Designing a minibinder for a nuclear transport factor 2 family protein

The target is a nuclear transport factor 2 family protein from Nostocaceae.

Target sequence: MGESPEQEIENLEVELAQAMLHNDVAALDKFLSDEVIFTDPQGDVIDKAQDLTLHQSGGLVVTTYETADLIIRVFGSTAITNLKARVGGMFKGSPFYGVYRYTRTYLKEHGKWRIIAAQATAIASEGGIDKQ

Starting binder sequence: SSEVEEMIEEIREEILLYDNVLDVSASLSKDPNGEDVVFFYVEVDENGEEWTIILHFYVKNLPKALEKIEEKVEELQ

Predicted complex (target, then binder):
Amino acid sequence: MGESPEQEIENLEVELAQAMLHNDVAALDKFLSDEVIFTDPQGDVIDKAQDLTLHQSGGLVVTTYETADLIIRVFGSTAITNLKARVGGMFKGSPFYGVYRYTRTYLKEHGKWRIIAAQATAIASEGGIDKQ
Amino acid sequence: SSEVEEMIEEIREEILLYDNVLDVSASLSKDPNGEDVVFFYVEVDENGEEWTIILHFYVKNLPKALEKIEEKVEELQ
Repeated sequence: MGESPEQEIENLEVELAQAMLHNDVAALDKFLSDEVIFTDPQGDVIDKAQDLTLHQSGGLVVTTYETADLIIRVFGSTAITNLKARVGGMFKGSPFYGVYRYTRTYLKEHGKWRIIAAQATAIASEGGIDKQ
Repeated sequence: SSEVEEMIEEIREEILLYDNVLDVSASLSKDPNGEDVVFFYVEVDENGEEWTIILHFYVKNLPKALEKIEEKVEELQ
């Protein structure tokens, strides 16, 4: 009894959150395509090795990850997720906190979904969460 | 262990008593060094918007988890 593709992607989003929150670089390596393209909130493009090095070195430590508005769309062997996230922690030794809109693209190859692209867009009007 | 699972359930039940909490789930996992960790997923209502708060605790720190989760939930009321 296989899970639906949507359920598989939902589970991966949960596993990704866990991996980030406890710095599980081996899990991140498993979830990411070798060809993944990340675009960070500053518009910089980074590859898998740069991303894994940032986590492995402690250059990015995520201690807060809270989510809202998860959207999952499956198109055969491709899936797209979008969500709003409040993310905080340490970046290169300095505390950070931001609100971002993430789009992630997954490709299923040989029975496994892997992230092939991700984009984070900063929600500037919510930098530092007000009480709304 | 069943003791850990009982502690998790007790914490979940207490957090569910808050008016702004819509649901609480948890999972037992291992960190990269093989240490047992518990992730709590707390769904809260913040002025009509549903947020999932994700917190994790090493099993050895579970006795302190309830207080920490309550602090977060109360902060969001």

Every structure and binding outcome here is a computed prediction, and none has been measured.

Q: Do the binder edits D31->Y and T52->Y improve predicted binding to the target?

A: No, they make predicted binding far worse than the starting design's. On the first strand, Y31 rests against target H22, which D31 only grazes. On the third, Y52 keeps the backbone hydrogen bond to target T67 and adds contact with target V14. However, binder S27 loses its hydrogen bond to target Q18, and binder P32 leaves target H22 and D24. The bulky rings may unsettle their surroundings, and neither is kept.

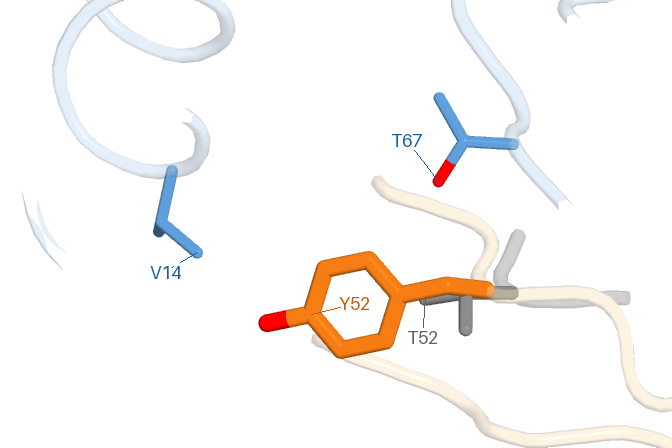
T52->Y with target V14 and T67, showing the old side chain in gray, the new one in orange and target residues in blue. Dashes in these pictures mark polar contacts in a single prediction; the text goes by what most predictions agree on, which may be fewer bonds.

Q: How would I15->L, L28->E and H56->V change the binder's engagement with the target?

A: They strengthen modelled engagement. Positions 15 and 28 make no lasting target contact before or after. On the third strand, V56 lies against target L21 as histidine does, offering a nonpolar partner to a nonpolar residue. Binder I54 gains a backbone hydrogen bond to target Y65, while binder F39 leaves target L21. Better strand pairing may explain the gain, though no edit is isolated. All three carry forward as the best design so far.

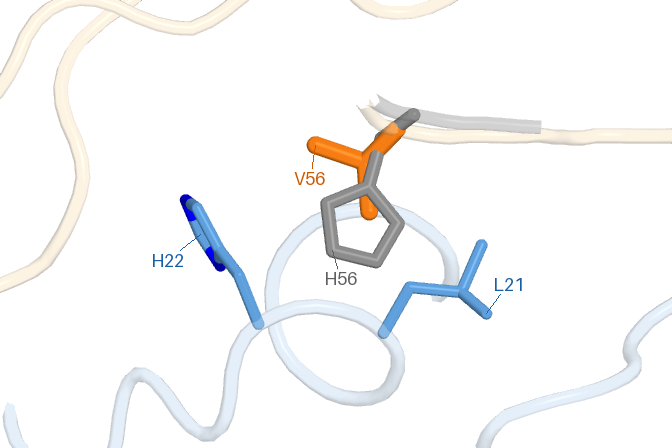
H56->V with target L21 and H22.

Q: Should I expect E50->R and L76->F to leave binding intact, or change it?

A: Expect them to leave it about the same. Position 50, on the third strand, only brushes target T67 and A68 with either charge. On the second helix, F76 settles against target E66, whereas L76 just reaches target R86. The new contact brings no clear net benefit, and the edits are set aside.

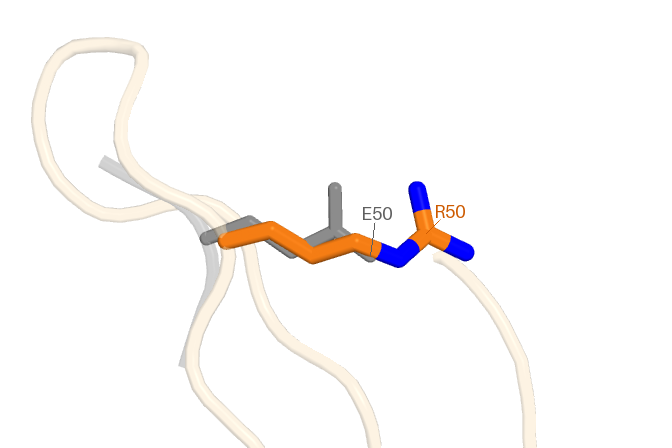
E50->R, with no target residue near enough to draw.

Q: Is the effect of E49->L and T52->I on interface affinity enhancing, neutral or detrimental?

A: Strongly detrimental, in the prediction. Binder E49, on the third strand, forms a salt bridge with target K84. Leucine cannot pair with that charge and lies against target A68 instead. I52 preserves the backbone bond to target T67, so the lost bridge is the more visible suspect, although either edit could contribute. Both are dropped.

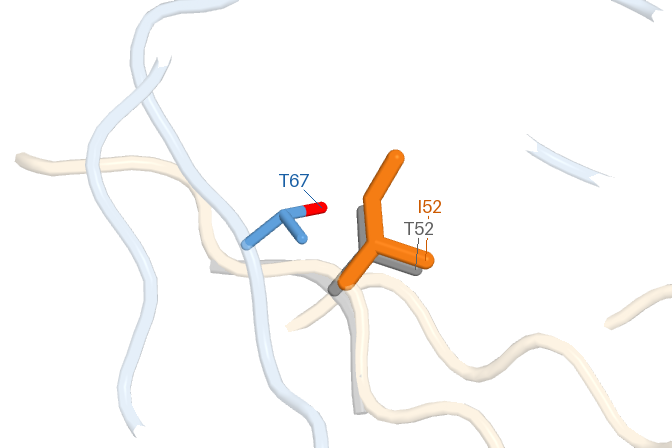
T52->I with target T67.

Q: Up, down or flat: predicted binding after E50->P and L76->Y?

A: Up. P50, like the glutamate, only skims target T67 and A68. Position 76 goes from glancing contact with target R86 to lying against target E66, R86 and I129, with hydrogen bonds to E66 and R86. Tyrosine offers both a broad ring and a hydroxyl, which probably suits this charged patch, though proline may also help by stiffening the backbone. Both edits join the best design so far.

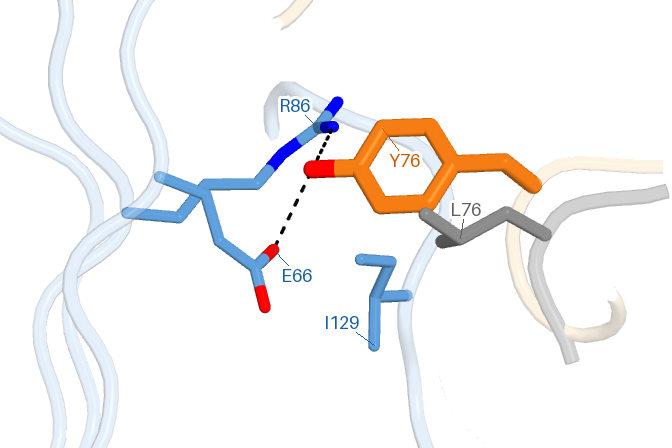
L76->Y with target E66, R86 and I129.

Q: Do S29->L, K30->T and I54->N improve binding to the target?

A: No, they make predicted binding worse. On the first strand, L29 gains contact with target Q18, but T30 loses the backbone hydrogen bond that K30 makes to target H22. On the third, N54 still bonds to the backbone of target Y65, yet gives up isoleucine's packing against target L21 and Y65. These losses may outweigh the gains, which include binder F39 returning to target L21. The variant is discarded.

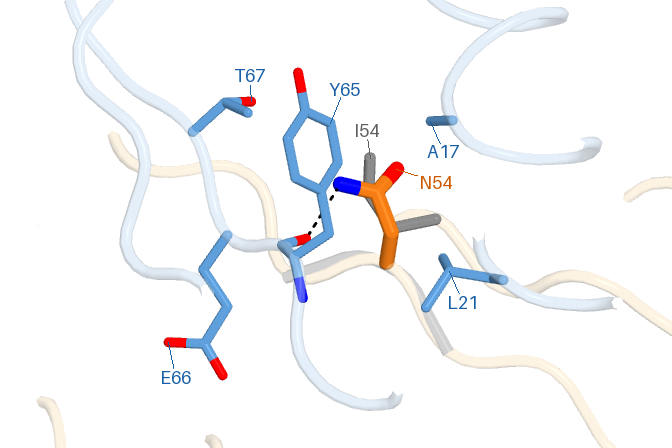
I54->N with target A17, L21, Y65, E66 and T67.

Q: How would I53->R and Y76->I change the binder's engagement with the target?

A: They weaken predicted engagement. On the third strand, R53 keeps the packing against target E66 and adds a salt bridge to it, but brings positive charge near target R86. I76 loses all of tyrosine's steady contacts. Binder K72 also loses its bridge to target E66, binder E46 comes close to that same acid, and binder K30 releases target H22. The new bridge seems to come at the expense of an existing network, and neither edit stays.

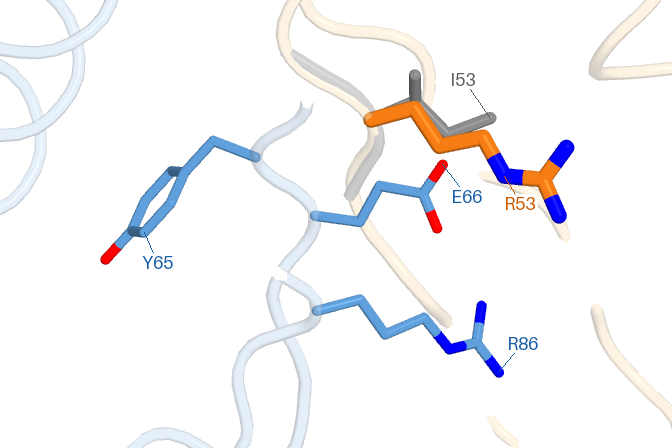
I53->R with target Y65, E66 and R86.

Q: Should I expect F39->I, I54->F and Y76->M to leave binding intact, or change it?

A: Expect a change for the worse. On the second strand, I39 stays against target Q18 and trades target H22 for V14. F54 keeps its hold on target Y65 and exchanges target L21 for V14, A17 and T67. M76 merely grazes target R86, without tyrosine's hydrogen bonds. Other contacts around target Q18 and H22 are reshuffled, so losing Y76 is only one plausible cause. The best design so far is unchanged.

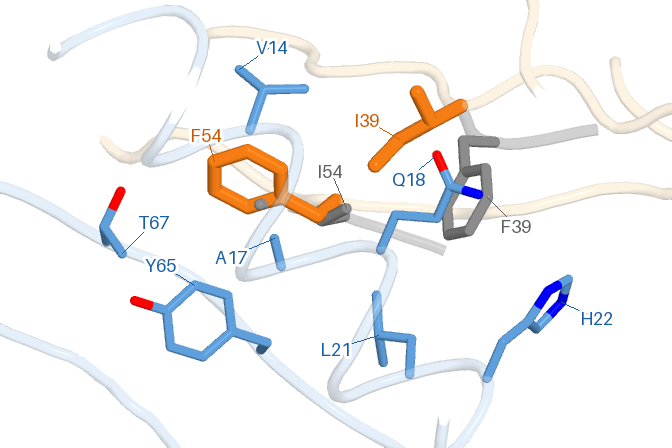
I54->F and F39->I with target V14, A17, Q18, L21, H22, Y65 and T67.

Q: Is the effect of F39->R, T52->V and I53->Q on interface affinity enhancing, neutral or detrimental?

A: Severely detrimental, as modelled. The variant cannot be placed reliably on the target, so its contacts are unknown. Beforehand, F39 lies against target Q18 and H22, T52 pairs with the backbone of target T67, and I53 rests on target E66. Replacing hydrophobic side chains with charged or polar ones may undermine both regions at once. The edits are rejected.

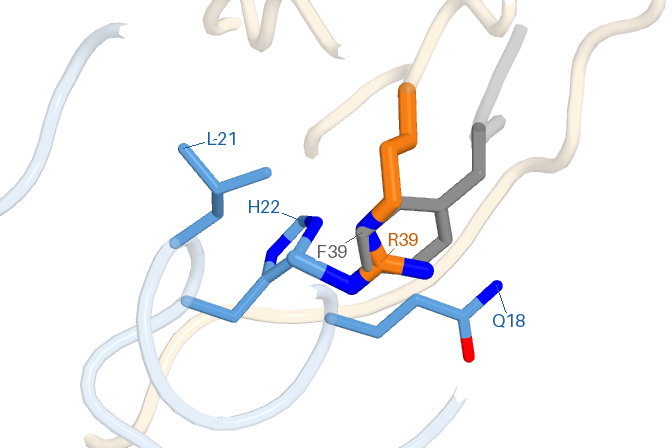
F39->R with target Q18, L21 and H22.

Q: Up, down or flat: predicted binding after F39->N, E46->N and K72->Q?

A: Far down, with no dependable bound arrangement. The edits remove the ring at 39 and the charges behind the salt bridges from second-strand E46 to target R86 and from second-helix K72 to target E66. Neutral amides probably replace these poorly, but the blame cannot be divided. None carries forward.

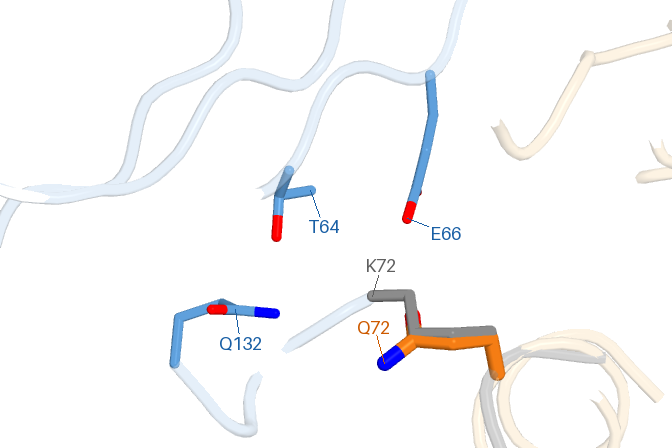
K72->Q with target T64, E66 and Q132, with the variant overlaid on the earlier design's pose.

Q: Do E46->R, V56->L and P63->D improve binding to the target?

A: No, computed binding gets worse. R46 replaces the salt bridge to target R86 with a meeting of positive charges. L56 contacts target H22 rather than L21, and position 63, on the second helix, has no steady target contact in either form. Repulsion is the simplest reading, though it is not tested alone. The variant is dropped.

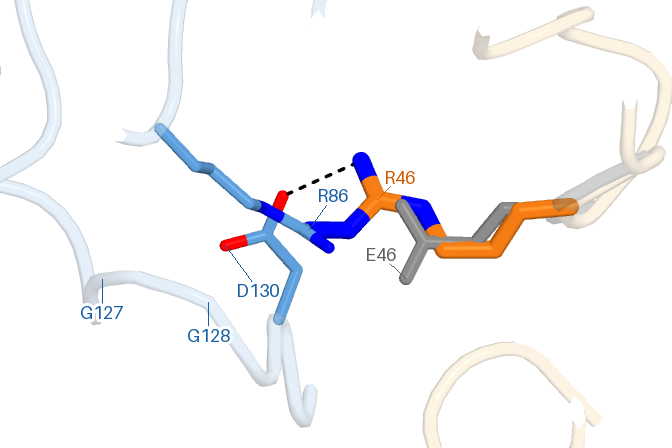
E46->R with target R86, G127, G128 and D130.

Q: How would S27->T, E46->L and T52->A change the binder's engagement with the target?

A: They weaken it in the model. T27 gives up a faint first-strand contact with target Q18, and L46 only brushes target R86, with no charge to form the bridge. A52 retains the backbone bond to target T67. Binder Y41 gains packing against target Q18, but binder W51 loses its packing with target A85, as does binder I54 with target Y65. The missing bridge and a looser third strand could both matter. No edit is kept.

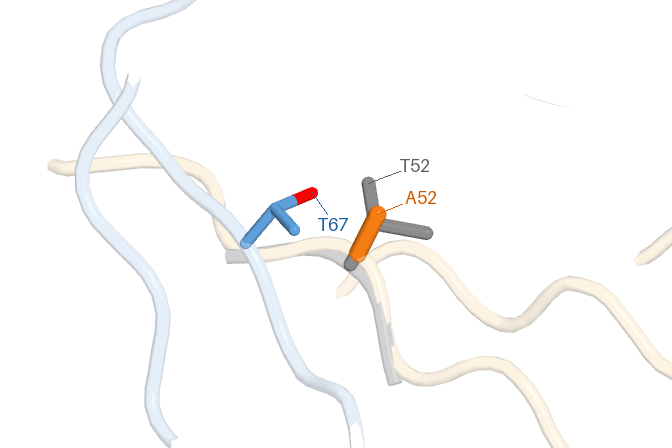
T52->A with target T67.

Q: Should I expect S27->K, E46->H and I54->D to leave binding intact, or change it?

A: Expect a change much for the worse. The predicted placement is too uncertain to read new contacts. S27 has little contact to lose, but H46 removes the acid that pairs with target R86, and D54 puts a charge where isoleucine meets target L21 and Y65. Burying a carboxylate there would probably be costly. The best design so far stands.

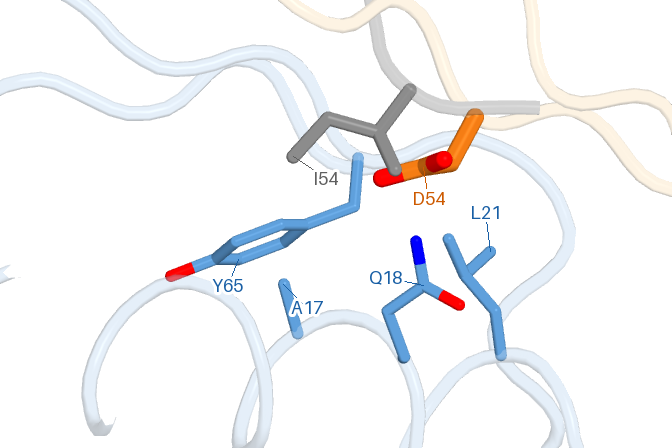
I54->D with target A17, Q18, L21 and Y65.

Q: Is the effect of V37->T, Y41->Q and I54->N on interface affinity enhancing, neutral or detrimental?

A: Enhancing, in the prediction. On the second strand, T37 nestles against target H22 and hydrogen-bonds to it, where valine hardly reaches. Q41 keeps contact with target V14 but loses tyrosine's bond to target Q18, which now bonds to binder S29. Target H22 gains binder V56 as a partner and loses binder K30 and F39. N54 again gives up packing while bonding to the backbone of target Y65.

Because I54->N also appears in a poorer variant, its companions probably matter, perhaps through the hydroxyl that threonine adds to a valine-like shape. All three edits enter the best design so far.

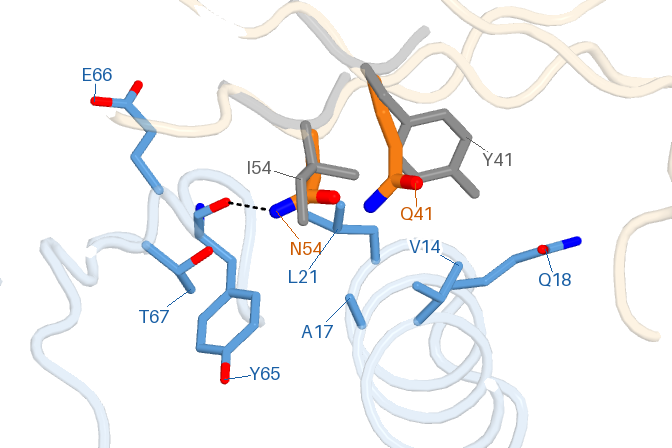
I54->N and Y41->Q with target V14, A17, Q18, L21, Y65, E66 and T67.

Q: Up, down or flat: predicted binding after F39->Y, E46->Q and K72->Y?

A: Down. Y39 adds target L21 to the ring's contacts with target V14 and Q18. Q46 reduces the salt bridge with target R86 to a hydrogen bond. Y72 trades the bridge with target E66 for packing against target T64 and E66 and a hydrogen bond to T64. Binder N54 gains packing with target Y65, while binder S29 and Q41 let go of target Q18 and V14, respectively. The neutral contacts apparently fail to repay the losses, and the edits are dropped.

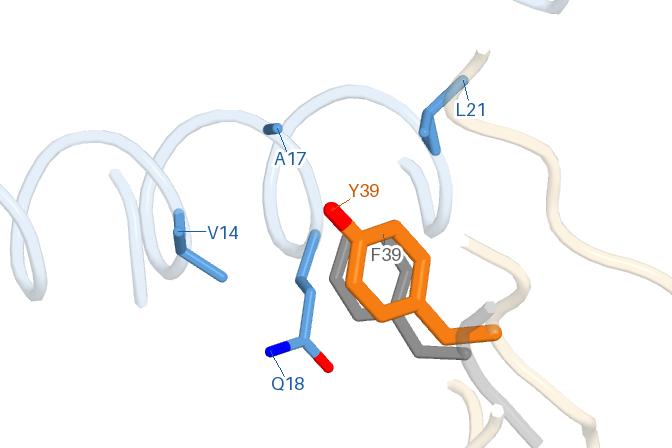
F39->Y with target V14, A17, Q18 and L21.

Q: Do I53->N and L55->I improve binding to the target?

A: No, they make predicted binding worse. N53 still rests on target E66, and position 55 still only skims target L21, although binder Y76 loses its packing with target E66. The contacts explain little here. Asparagine may support the third strand less well than isoleucine does. Neither edit is retained.

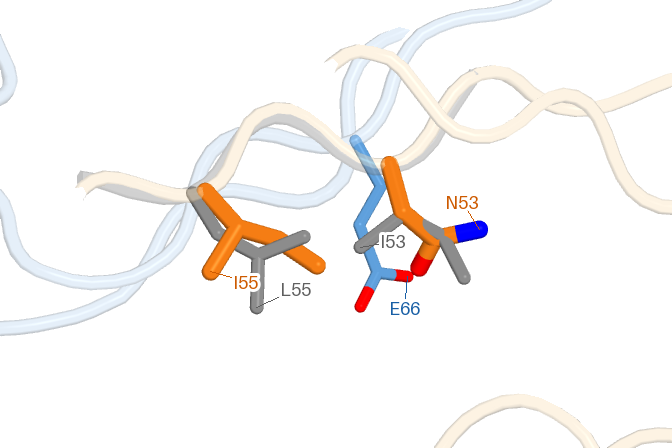
I53->N and L55->I with target E66.

Q: How would S29->F, E49->Q and E75->K change the binder's engagement with the target?

A: They weaken modelled engagement. F29 leans on target Q18 without serine's hydrogen bond. Q49 stays against target A68 but loses the salt bridge to target K84. On the second helix, K75 gives up a slight contact with target Q132, and binder K72 gains a hydrogen bond to target T64. The lost polar pairings plausibly account for the decline, and the variant is set aside.

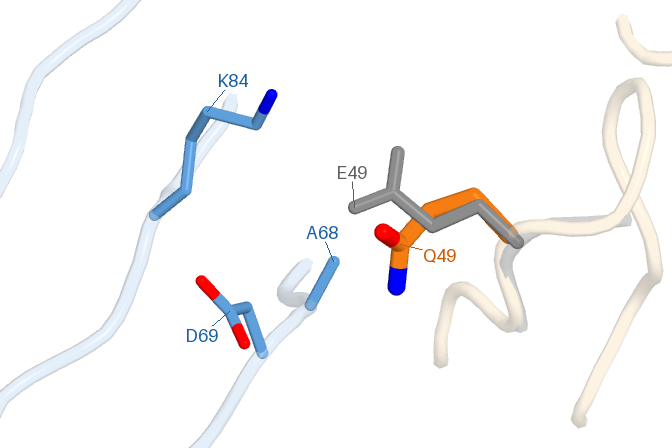
E49->Q with target A68, D69 and K84.

The best design overall combines I15->L, L28->E, V37->T, Y41->Q, E50->P, I54->N, H56->V and L76->Y, and is predicted to bind far better than the start, with a confidently modelled interface.

Final binder sequence: SSEVEEMIEEIREELLLYDNVLDVSASESKDPNGEDTVFFQVEVDENGEPWTINLVFYVKNLPKALEKIEEKVEEYQ

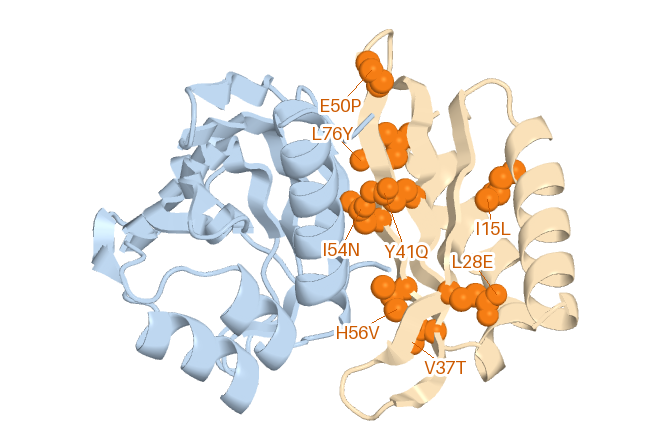
The whole final complex, with the target in pale blue, the binder in pale orange and side chains that differ from the start as orange spheres.

The predictions favor a binder whose third strand lies along the target's strand, with T52 and N54 bonding to the backbone of target T67 and Y65. Binder W51, never varied, spreads its ring across target E66, T67, A68, K84 and R86, beside hydrophobic I53. Every variant that replaces T52 or I53 fares worse, though always with other edits present.

At the target's charged patch, the predictions favor acids at binder 46 and 49 facing target R86 and K84, lysine at 72 facing target E66, and tyrosine at 76 bonding to target E66 and R86. Along the target's helix, they favor small hydrogen-bonding side chains at binder 29 and 37 for target Q18 and H22, phenylalanine at 39 and glutamine at 41 against target V14, and compact valine at 56 against target L21 and H22.

The changes to avoid, on these predictions, are neutralizing or reversing the paired charges, removing the tyrosine at 76, and placing a charge at 39 or 54. Added packing is no guarantee of better predicted binding when it costs an existing salt bridge or hydrogen bond.